# Antibody Fv variants against a stress responsive A/B barrel domain protein

Target, a stress responsive A/B barrel domain protein: MTEQTRRSFLGRLAKGAALGGLLLLPGQPASAGSAKKGFIHQVYFWLRKPENEQDKARLLEGLRMLSKVKTIREYHIGVPAGATRDVVDASYAISWMLVFKDKAAQDAYQVDPIHLKFVEEYSALWSKVVVYDSIAVE

Starting Fv, heavy and light variable domains: VH: QVQLVQSGAEVKKPGASVKVSCKAFGYTSTPYLMHWVRQAPGQGLEWVGWIYPEFGKTNYAQKFQGRVTMTRDTSISTAYMELSRLRSDDTAVYYCARRLNYEGGKLIWGQGTMVTVSS VL: DIQMTQSPSSVSASVGDRVTIACRASESIDTFLNWYQQRPGKAPQLLIYAASYLASGVPSRFSGSGSGTDFTLTINSLQPEDFATYYCQQAYTTSPTFGGGTKLEIK

Computed backbone of the complex, before any changes:
Amino acid sequence: MTEQTRRSFLGRLAKGAALGGLLLLPGQPASAGSAKKGFIHQVYFWLRKPENEQDKARLLEGLRMLSKVKTIREYHIGVPAGATRDVVDASYAISWMLVFKDKAAQDAYQVDPIHLKFVEEYSALWSKVVVYDSIAVE
Amino acid sequence: QVQLVQSGAEVKKPGASVKVSCKAFGYTSTPYLMHWVRQAPGQGLEWVGWIYPEFGKTNYAQKFQGRVTMTRDTSISTAYMELSRLRSDDTAVYYCARRLNYEGGKLIWGQGTMVTVSS
Amino acid sequence: DIQMTQSPSSVSASVGDRVTIACRASESIDTFLNWYQQRPGKAPQLLIYAASYLASGVPSRFSGSGSGTDFTLTINSLQPEDFATYYCQQAYTTSPTFGGGTKLEIK
Repeated sequence: MTEQTRRSFLGRLAKGAALGGLLLLPGQPASAGSAKKGFIHQVYFWLRKPENEQDKARLLEGLRMLSKVKTIREYHIGVPAGATRDVVDASYAISWMLVFKDKAAQDAYQVDPIHLKFVEEYSALWSKVVVYDSIAVE
Repeated sequence: QVQLVQSGAEVKKPGASVKVSCKAFGYTSTPYLMHWVRQAPGQGLEWVGWIYPEFGKTNYAQKFQGRVTMTRDTSISTAYMELSRLRSDDTAVYYCARRLNYEGGKLIWGQGTMVTVSS
Repeated sequence: DIQMTQSPSSVSASVGDRVTIACRASESIDTFLNWYQQRPGKAPQLLIYAASYLASGVPSRFSGSGSGTDFTLTINSLQPEDFATYYCQQAYTTSPTFGGGTKLEIK
């Protein structure tokens, strides 16, 4: 099964645009072409004690605190949606999706005091974390 | 299995500098904060600072501001702590330590590096 | 910096005893408090995180409690391997600080 593989493609980053009749260098994006979907940071957590509802509630509490980091443009806190198709990995406990303007905003998030506190106090709740980072091609 | 191995003991005179290294082996986790903690003989633990290796961001205890510099070389999985203008009361064992993100609650400590400052 | 004060500085106890160790923060740190165990000649090891949660592999005879400024580590039914020095550490700020330590000695 290859259909759900996340990929980054270079096509959008290579595009140029005309601005006010000026010729642009190949590969330069127009400044007005900045997409709101710039950088996506998608995280899946597996709990150390998967059946423990108190631990799940604590992780959700931590993510609500973490959502206050100012460089986050949008976020989603989720659980498996219940789909049972073979390509659906529903084995995680909680998903955490973030949208940032760009990589610099994501880097700032990683070192933000709120994020550091989150890791210090909540990381013992999970046994596994998987992260997918992507940049927009469209 | 992750292991932190530190450089060997150092003997320095007052006013000199020391640079301690901490190399990670068996690394399978995403890099996170590397802390430096010292312990003077017969004394308690004292946090010196941290470096976030991926980004190079540092944070130092106020007591060490202006005397400590933490750096890294990610190509060889090594963090460094340099302490300048050494005094006799800087004599201590210096530890590096880090938390494994995917194995919550577990800290991995280096073996410690004895730094002796004597005239 | 948030100052952490431990008491007592040392305790003498026998195998099988129950021991409590106190830690006080100079200002509220919510539940962001860790406990470490250090055996002679060894690096410290995480024992308790978030005031009351046992780190992986820590025996259930250890427990932690407290919030705000006052915290307690309890060891029920001491074992020979528990004779060590114990440190509290605040994780409320990105500039963590340690208590002065409590040495637990065999009587």

The site is mostly helical. It centres on target residues Asp107 to Leu125, continues through Trp126 into a strand at Ser127 to Val129, and includes Arg48 and Arg58. In the starting model, heavy CDR-H2 covers target Gln110 and Val111, several side chains surround target Leu116, and CDR-H3 reaches target Glu120 and Trp126. The light chain lies against target residues including Lys117, Glu121 and Ala124.

Antibody residues are labelled heavy or light and numbered sequentially along each chain, without an antibody numbering scheme. All structures and mutation effects here come from computational prediction, not from measurement. Each variant is made from, and compared with, the parent sequence, meaning the best design up to that point.

## Heavy p.Tyr52Phe

With heavy p.Tyr52Phe in CDR-H2, predicted binding is about the same, and the parent sequence stays. Tyrosine hydrogen-bonds to target Gln110 and rests against Gln110, Val111 and Leu116. Phenylalanine lacks the hydroxyl and keeps only the packing with Gln110 and Val111, while light Asn34 gains a hydrogen bond to target Glu120. The hydroxyl may contribute little, or the new bond may offset its loss.

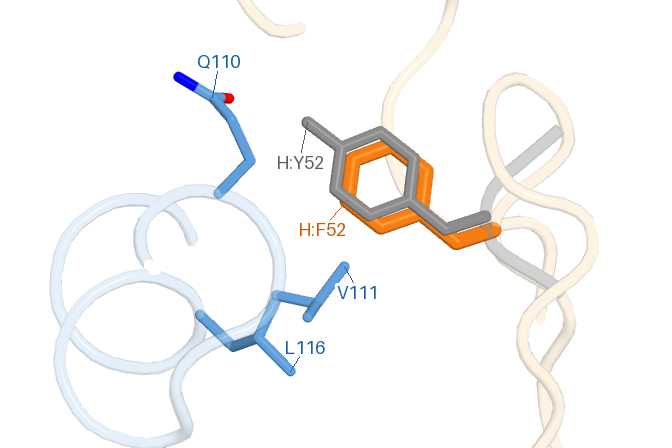
Heavy p.Tyr52Phe, with the old side chain in gray, the new one in orange, and target Gln110, Val111 and Leu116 in blue. In every panel, a dashed line is a polar contact in that particular model; a bond that most other predictions lack is treated as absent in the text.

## Light p.Ala91Asp

Light p.Ala91Asp in CDR-L3 is predicted to weaken binding greatly and is dropped. The alanine only grazes target Lys117, Glu120 and Glu121. The variant has no reliable modelled placement, so its contacts are unknown, but a carboxylate beside these glutamates would plausibly be repelled.

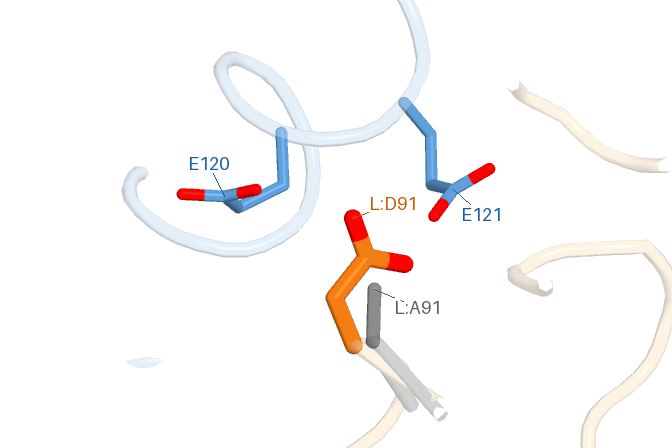
Light p.Ala91Asp, laid onto the parent's pose, with target Glu120 and Glu121.

## Heavy p.Tyr32Ser

The modelled interface deteriorates sharply with heavy p.Tyr32Ser in CDR-H1, so the parent sequence is kept. The tyrosine lies against target Leu116 and Val119, whereas the serine variant cannot be positioned with confidence. Serine is probably too small and polar to cover this hydrophobic patch.

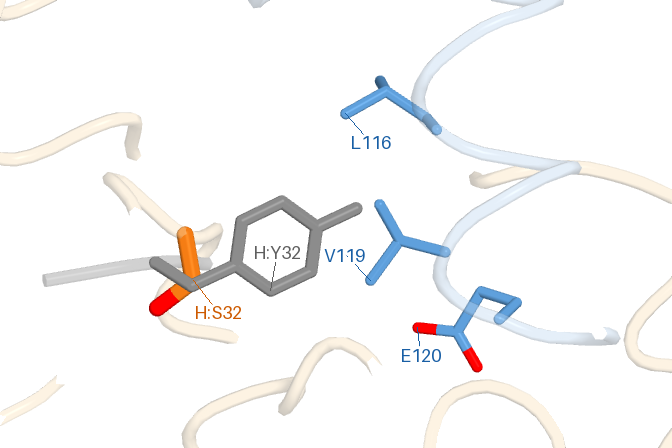
Heavy p.Tyr32Ser, superimposed on the parent's pose, with target Leu116, Val119 and Glu120.

## Heavy p.Lys57Met

The CDR-H2 variant heavy p.Lys57Met is predicted to bind more weakly and is set aside. Lysine packs against target Val111. Methionine might seem a suitable partner for a valine, yet the resulting complex is uncertain, and the contacts do not explain the loss.

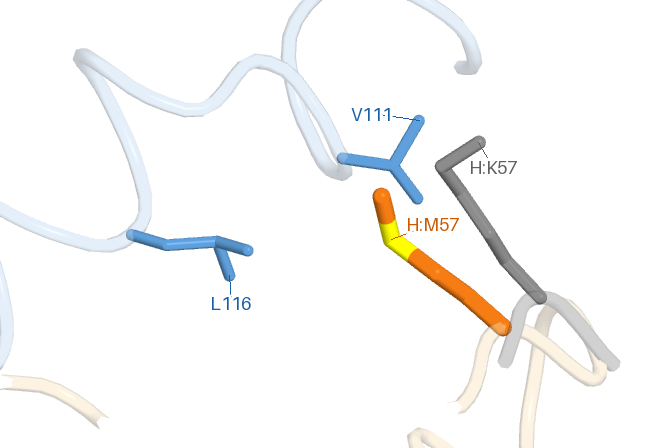
Heavy p.Lys57Met with target Val111 and Leu116.

## Heavy p.Tyr102Arg

Heavy p.Tyr102Arg in CDR-H3 is predicted to strengthen binding and enters the parent sequence. Tyrosine merely brushes target Trp126, Ser127 and Lys128. With arginine, the main chain at this position hydrogen-bonds to that of target Val129. The backbone of heavy Gly104 also gains a bond to target Arg48, and heavy Gly105 pairs with the backbone of target Ser123. Since these bonds use the antibody's main chain, the benefit may come from how the loop settles beside the target strand more than from the added charge.

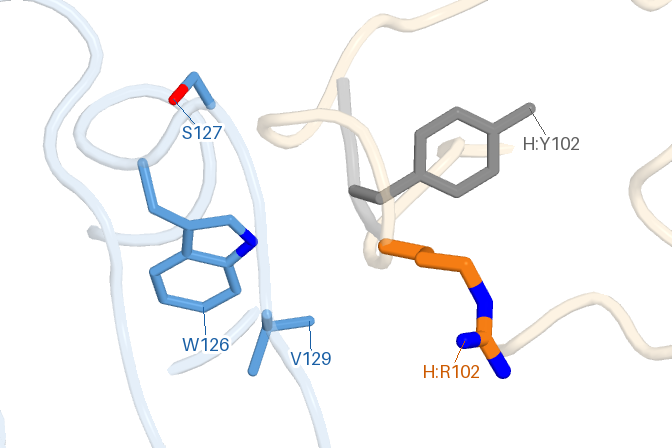
Heavy p.Tyr102Arg with target Trp126, Ser127 and Val129.

## Heavy p.Trp50Ala

Much weaker binding is predicted for heavy p.Trp50Ala in CDR-H2, which is not retained. The indole sits against target Leu116, and without it no dependable binding arrangement emerges. Cutting the ring back to a methyl group likely leaves a gap beside the leucine and may remove support for neighbouring antibody residues.

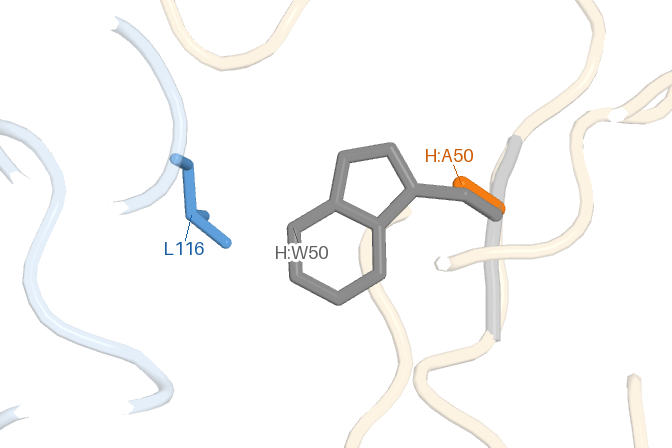
Heavy p.Trp50Ala, overlaid on the parent's pose, with target Leu116.

## Heavy p.Arg99Ser

Heavy p.Arg99Ser in CDR-H3 is predicted to weaken binding severely, and arginine stays. In the parent it forms a salt bridge with target Glu120. Serine has neither the charge nor the reach for that interaction, which is the likely cause, although the variant's placement is too uncertain to inspect.

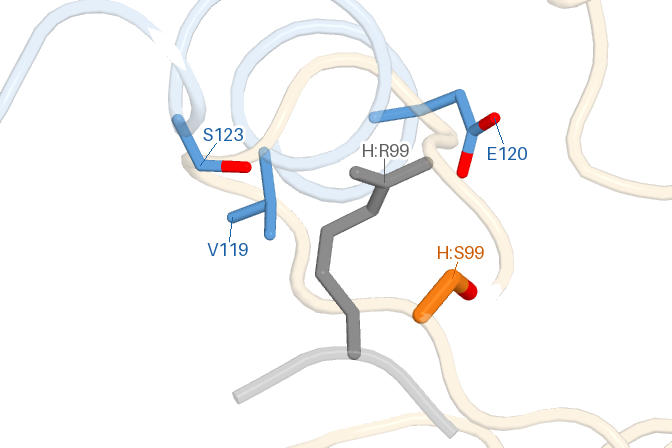
Heavy p.Arg99Ser, laid onto the parent's pose, with target Val119, Glu120 and Ser123.

## Heavy p.Lys106Gln

Predicted binding is essentially unchanged by heavy p.Lys106Gln in CDR-H3, so the parent sequence keeps lysine. Neither side chain holds a consistent contact with the target, which fits the neutral result. A hydrogen bond from the backbone of light Ala50 to target Glu121 disappears at no evident cost.

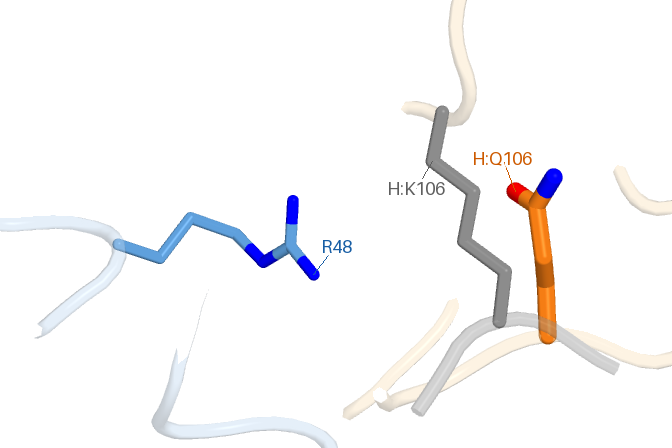
Heavy p.Lys106Gln with target Arg48.

## Heavy p.Tyr32Ile

The modelled interface improves with heavy p.Tyr32Ile, and this variant becomes the parent sequence. Tyrosine touches both target Leu116 and Val119, while isoleucine keeps only Val119. The gains appear around target Glu120, where heavy Leu33 and Arg99 now pack and heavy His35 adds a hydrogen bond. The bonds from heavy Gly105 to target Ser123 and from light Ala50 to target Glu121 are lost. A compact hydrophobic residue may let its neighbours approach the helix while still covering Val119, something serine is poorly suited to do.

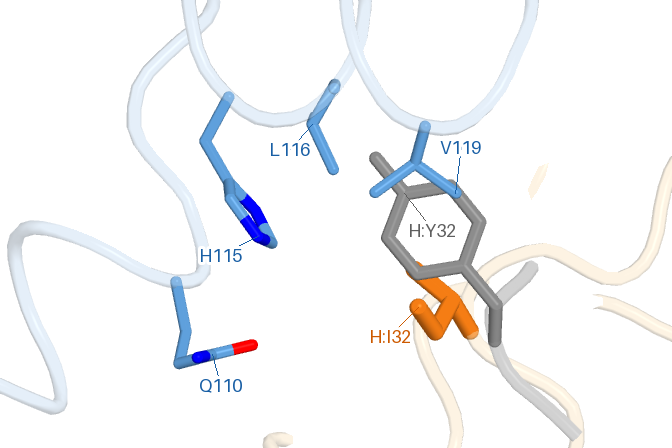
Heavy p.Tyr32Ile with target Gln110, His115, Leu116 and Val119.

## Heavy p.Asn101Ile

The CDR-H3 variant heavy p.Asn101Ile is predicted to bind more tightly and is carried forward. The backbone hydrogen bond to target Trp126 persists, and isoleucine adds packing against target Val119. Elsewhere, light Tyr53 gains contact with target Leu125, and heavy Gly104 loses a main-chain bond with target Trp126. Enclosing the valine with heavy Ile32 and Ile101 plausibly buries enough nonpolar surface to outweigh that loss.

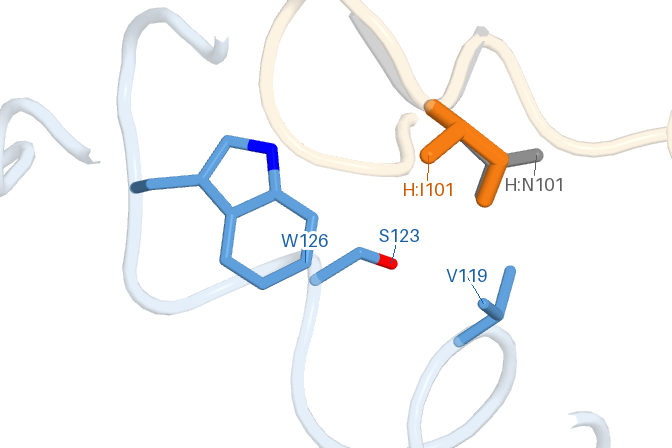
Heavy p.Asn101Ile with target Val119, Ser123 and Trp126.

## Heavy p.Gly104Tyr

Heavy p.Gly104Tyr in CDR-H3 is predicted to weaken binding, so glycine remains. Glycine makes only glancing contact with target Arg48, Ser123, Ala124, Trp126 and Ser127. Tyrosine packs against Arg48 and Ser127, heavy Ile101 gains packing with target Trp126, and heavy Gly105 regains its bond to target Ser123. However, the main-chain bond between heavy Arg102 and target Val129 breaks. The bulky ring may shift the loop away from its favoured shape, at a cost the added contacts do not repay.

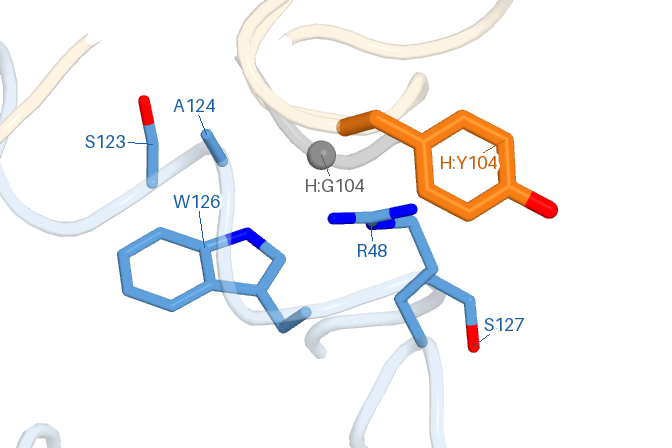
Heavy p.Gly104Tyr with target Arg48, Ser123, Ala124, Trp126 and Ser127.

## Heavy p.Lys57Ser

With heavy p.Lys57Ser the modelled interface deteriorates, and the parent sequence stands. Lysine lies against target Val111, which serine scarcely reaches. Lost packing could contribute, but the long methionine also fares worse than lysine, so length alone is unlikely to be the explanation. Lysine's charge may matter too, though no contact shows how.

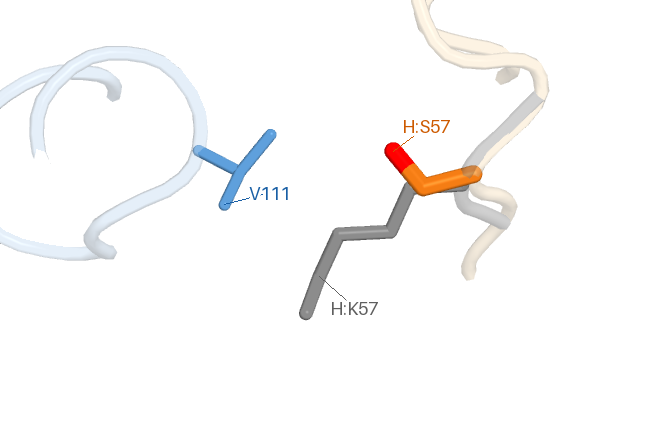
Heavy p.Lys57Ser with target Val111.

## Light p.Ala91Asn

The light p.Ala91Asn variant is predicted to bind far more weakly and is discarded. In the current parent, alanine packs against target Glu121. Asparagine hydrogen-bonds to that glutamate instead, while heavy Arg99 loses its bond to the backbone of target Glu120. Because both neutral asparagine and charged aspartate are very unfavourable, repulsion cannot be the whole story. The position probably has little room for a larger polar group.

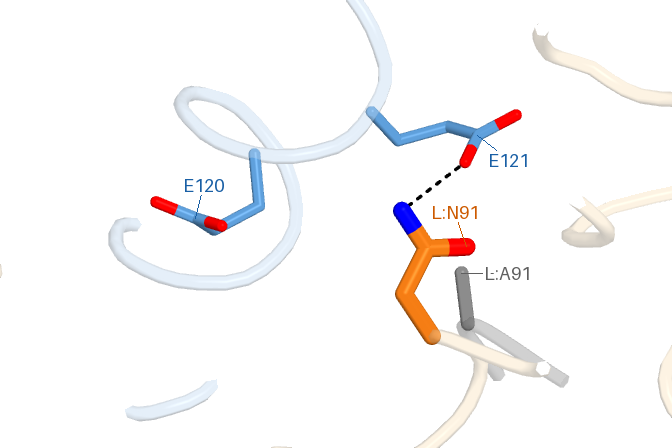
Light p.Ala91Asn with target Glu120 and Glu121.

## Heavy p.Ile32Ser

Heavy p.Ile32Ser is predicted to weaken binding greatly, so isoleucine is kept. Isoleucine rests on target Val119, whereas serine makes no lasting target contact. Heavy Leu33 also loses its packing with target Glu120, and a new hydrogen bond from light Ser56 to target Arg48 does not compensate. Serine does badly in place of either tyrosine or isoleucine, suggesting a need for hydrophobic bulk here.

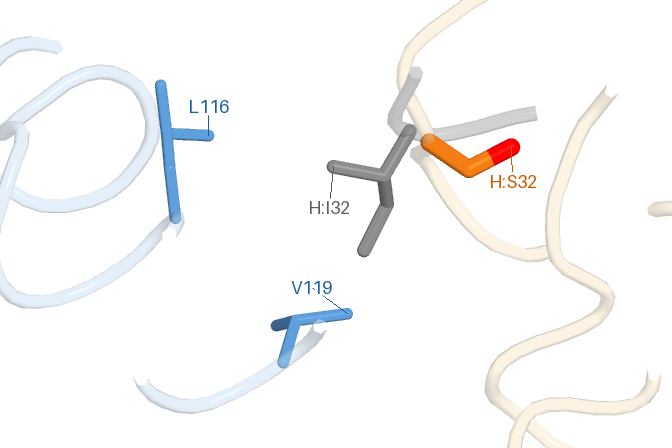
Heavy p.Ile32Ser with target Leu116 and Val119.

## Heavy p.Ile101Gln

Weaker binding is predicted for heavy p.Ile101Gln, which is not adopted. Like isoleucine, glutamine packs against target Val119 and keeps the backbone bond to target Trp126. It adds hydrogen bonds to target Ser123 and the backbone of Val119, but heavy Arg102 loses its main-chain bond with target Val129. The new bonds may do little more than repay the cost of removing water from the amide, while the loop's fit to the strand suffers.

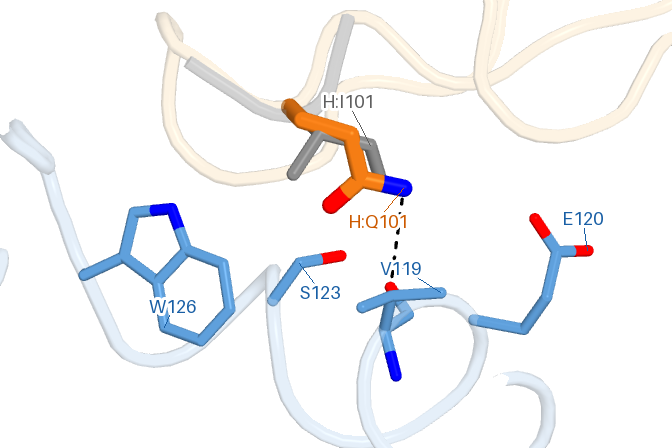
Heavy p.Ile101Gln with target Val119, Glu120, Ser123 and Trp126.

## Final sequence

The best design combines heavy p.Tyr32Ile, p.Asn101Ile and p.Tyr102Arg with an unchanged light chain. It is predicted to bind far more tightly than the starting Fv, and its interface is modelled with confidence.

Final Fv: VH: QVQLVQSGAEVKKPGASVKVSCKAFGYTSTPILMHWVRQAPGQGLEWVGWIYPEFGKTNYAQKFQGRVTMTRDTSISTAYMELSRLRSDDTAVYYCARRLIREGGKLIWGQGTMVTVSS VL: DIQMTQSPSSVSASVGDRVTIACRASESIDTFLNWYQQRPGKAPQLLIYAASYLASGVPSRFSGSGSGTDFTLTINSLQPEDFATYYCQQAYTTSPTFGGGTKLEIK

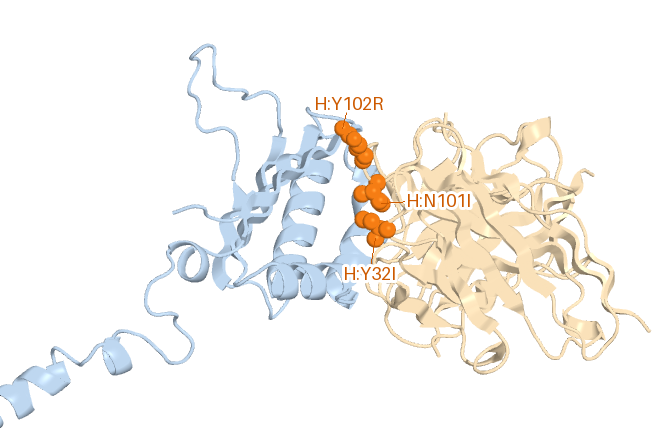
The whole final complex, with the target in pale blue, the antibody in pale orange, and side chains that differ from the start as orange spheres.

## What this target wants from a binder

The predictions favour hydrophobic cover for target Leu116 and Val119: a large aromatic at heavy 50, and branched aliphatic residues at heavy 32 and 101. Beside this patch, target Glu120 is best served by the long, positive heavy Arg99, with heavy Leu33 and His35 alongside. Light 91, next to target Glu121, favours the small, nonpolar alanine.

Near target Gln110 and Val111, heavy 52 accepts tyrosine or phenylalanine, while heavy 57 prefers lysine to methionine or serine. At the strand end, the models favour heavy Arg102 and Gly104, with the CDR-H3 backbone bonded to target Val129. Heavy 106 tolerates lysine or glutamine.

The predictions argue against serine at heavy 32 or 99, alanine at heavy 50, larger polar residues at light 91, and amides at heavy 101. Extra contacts alone are a poor guide, since the CDR-H3 variants that add them while losing the bond to target Val129 are predicted to bind more weakly.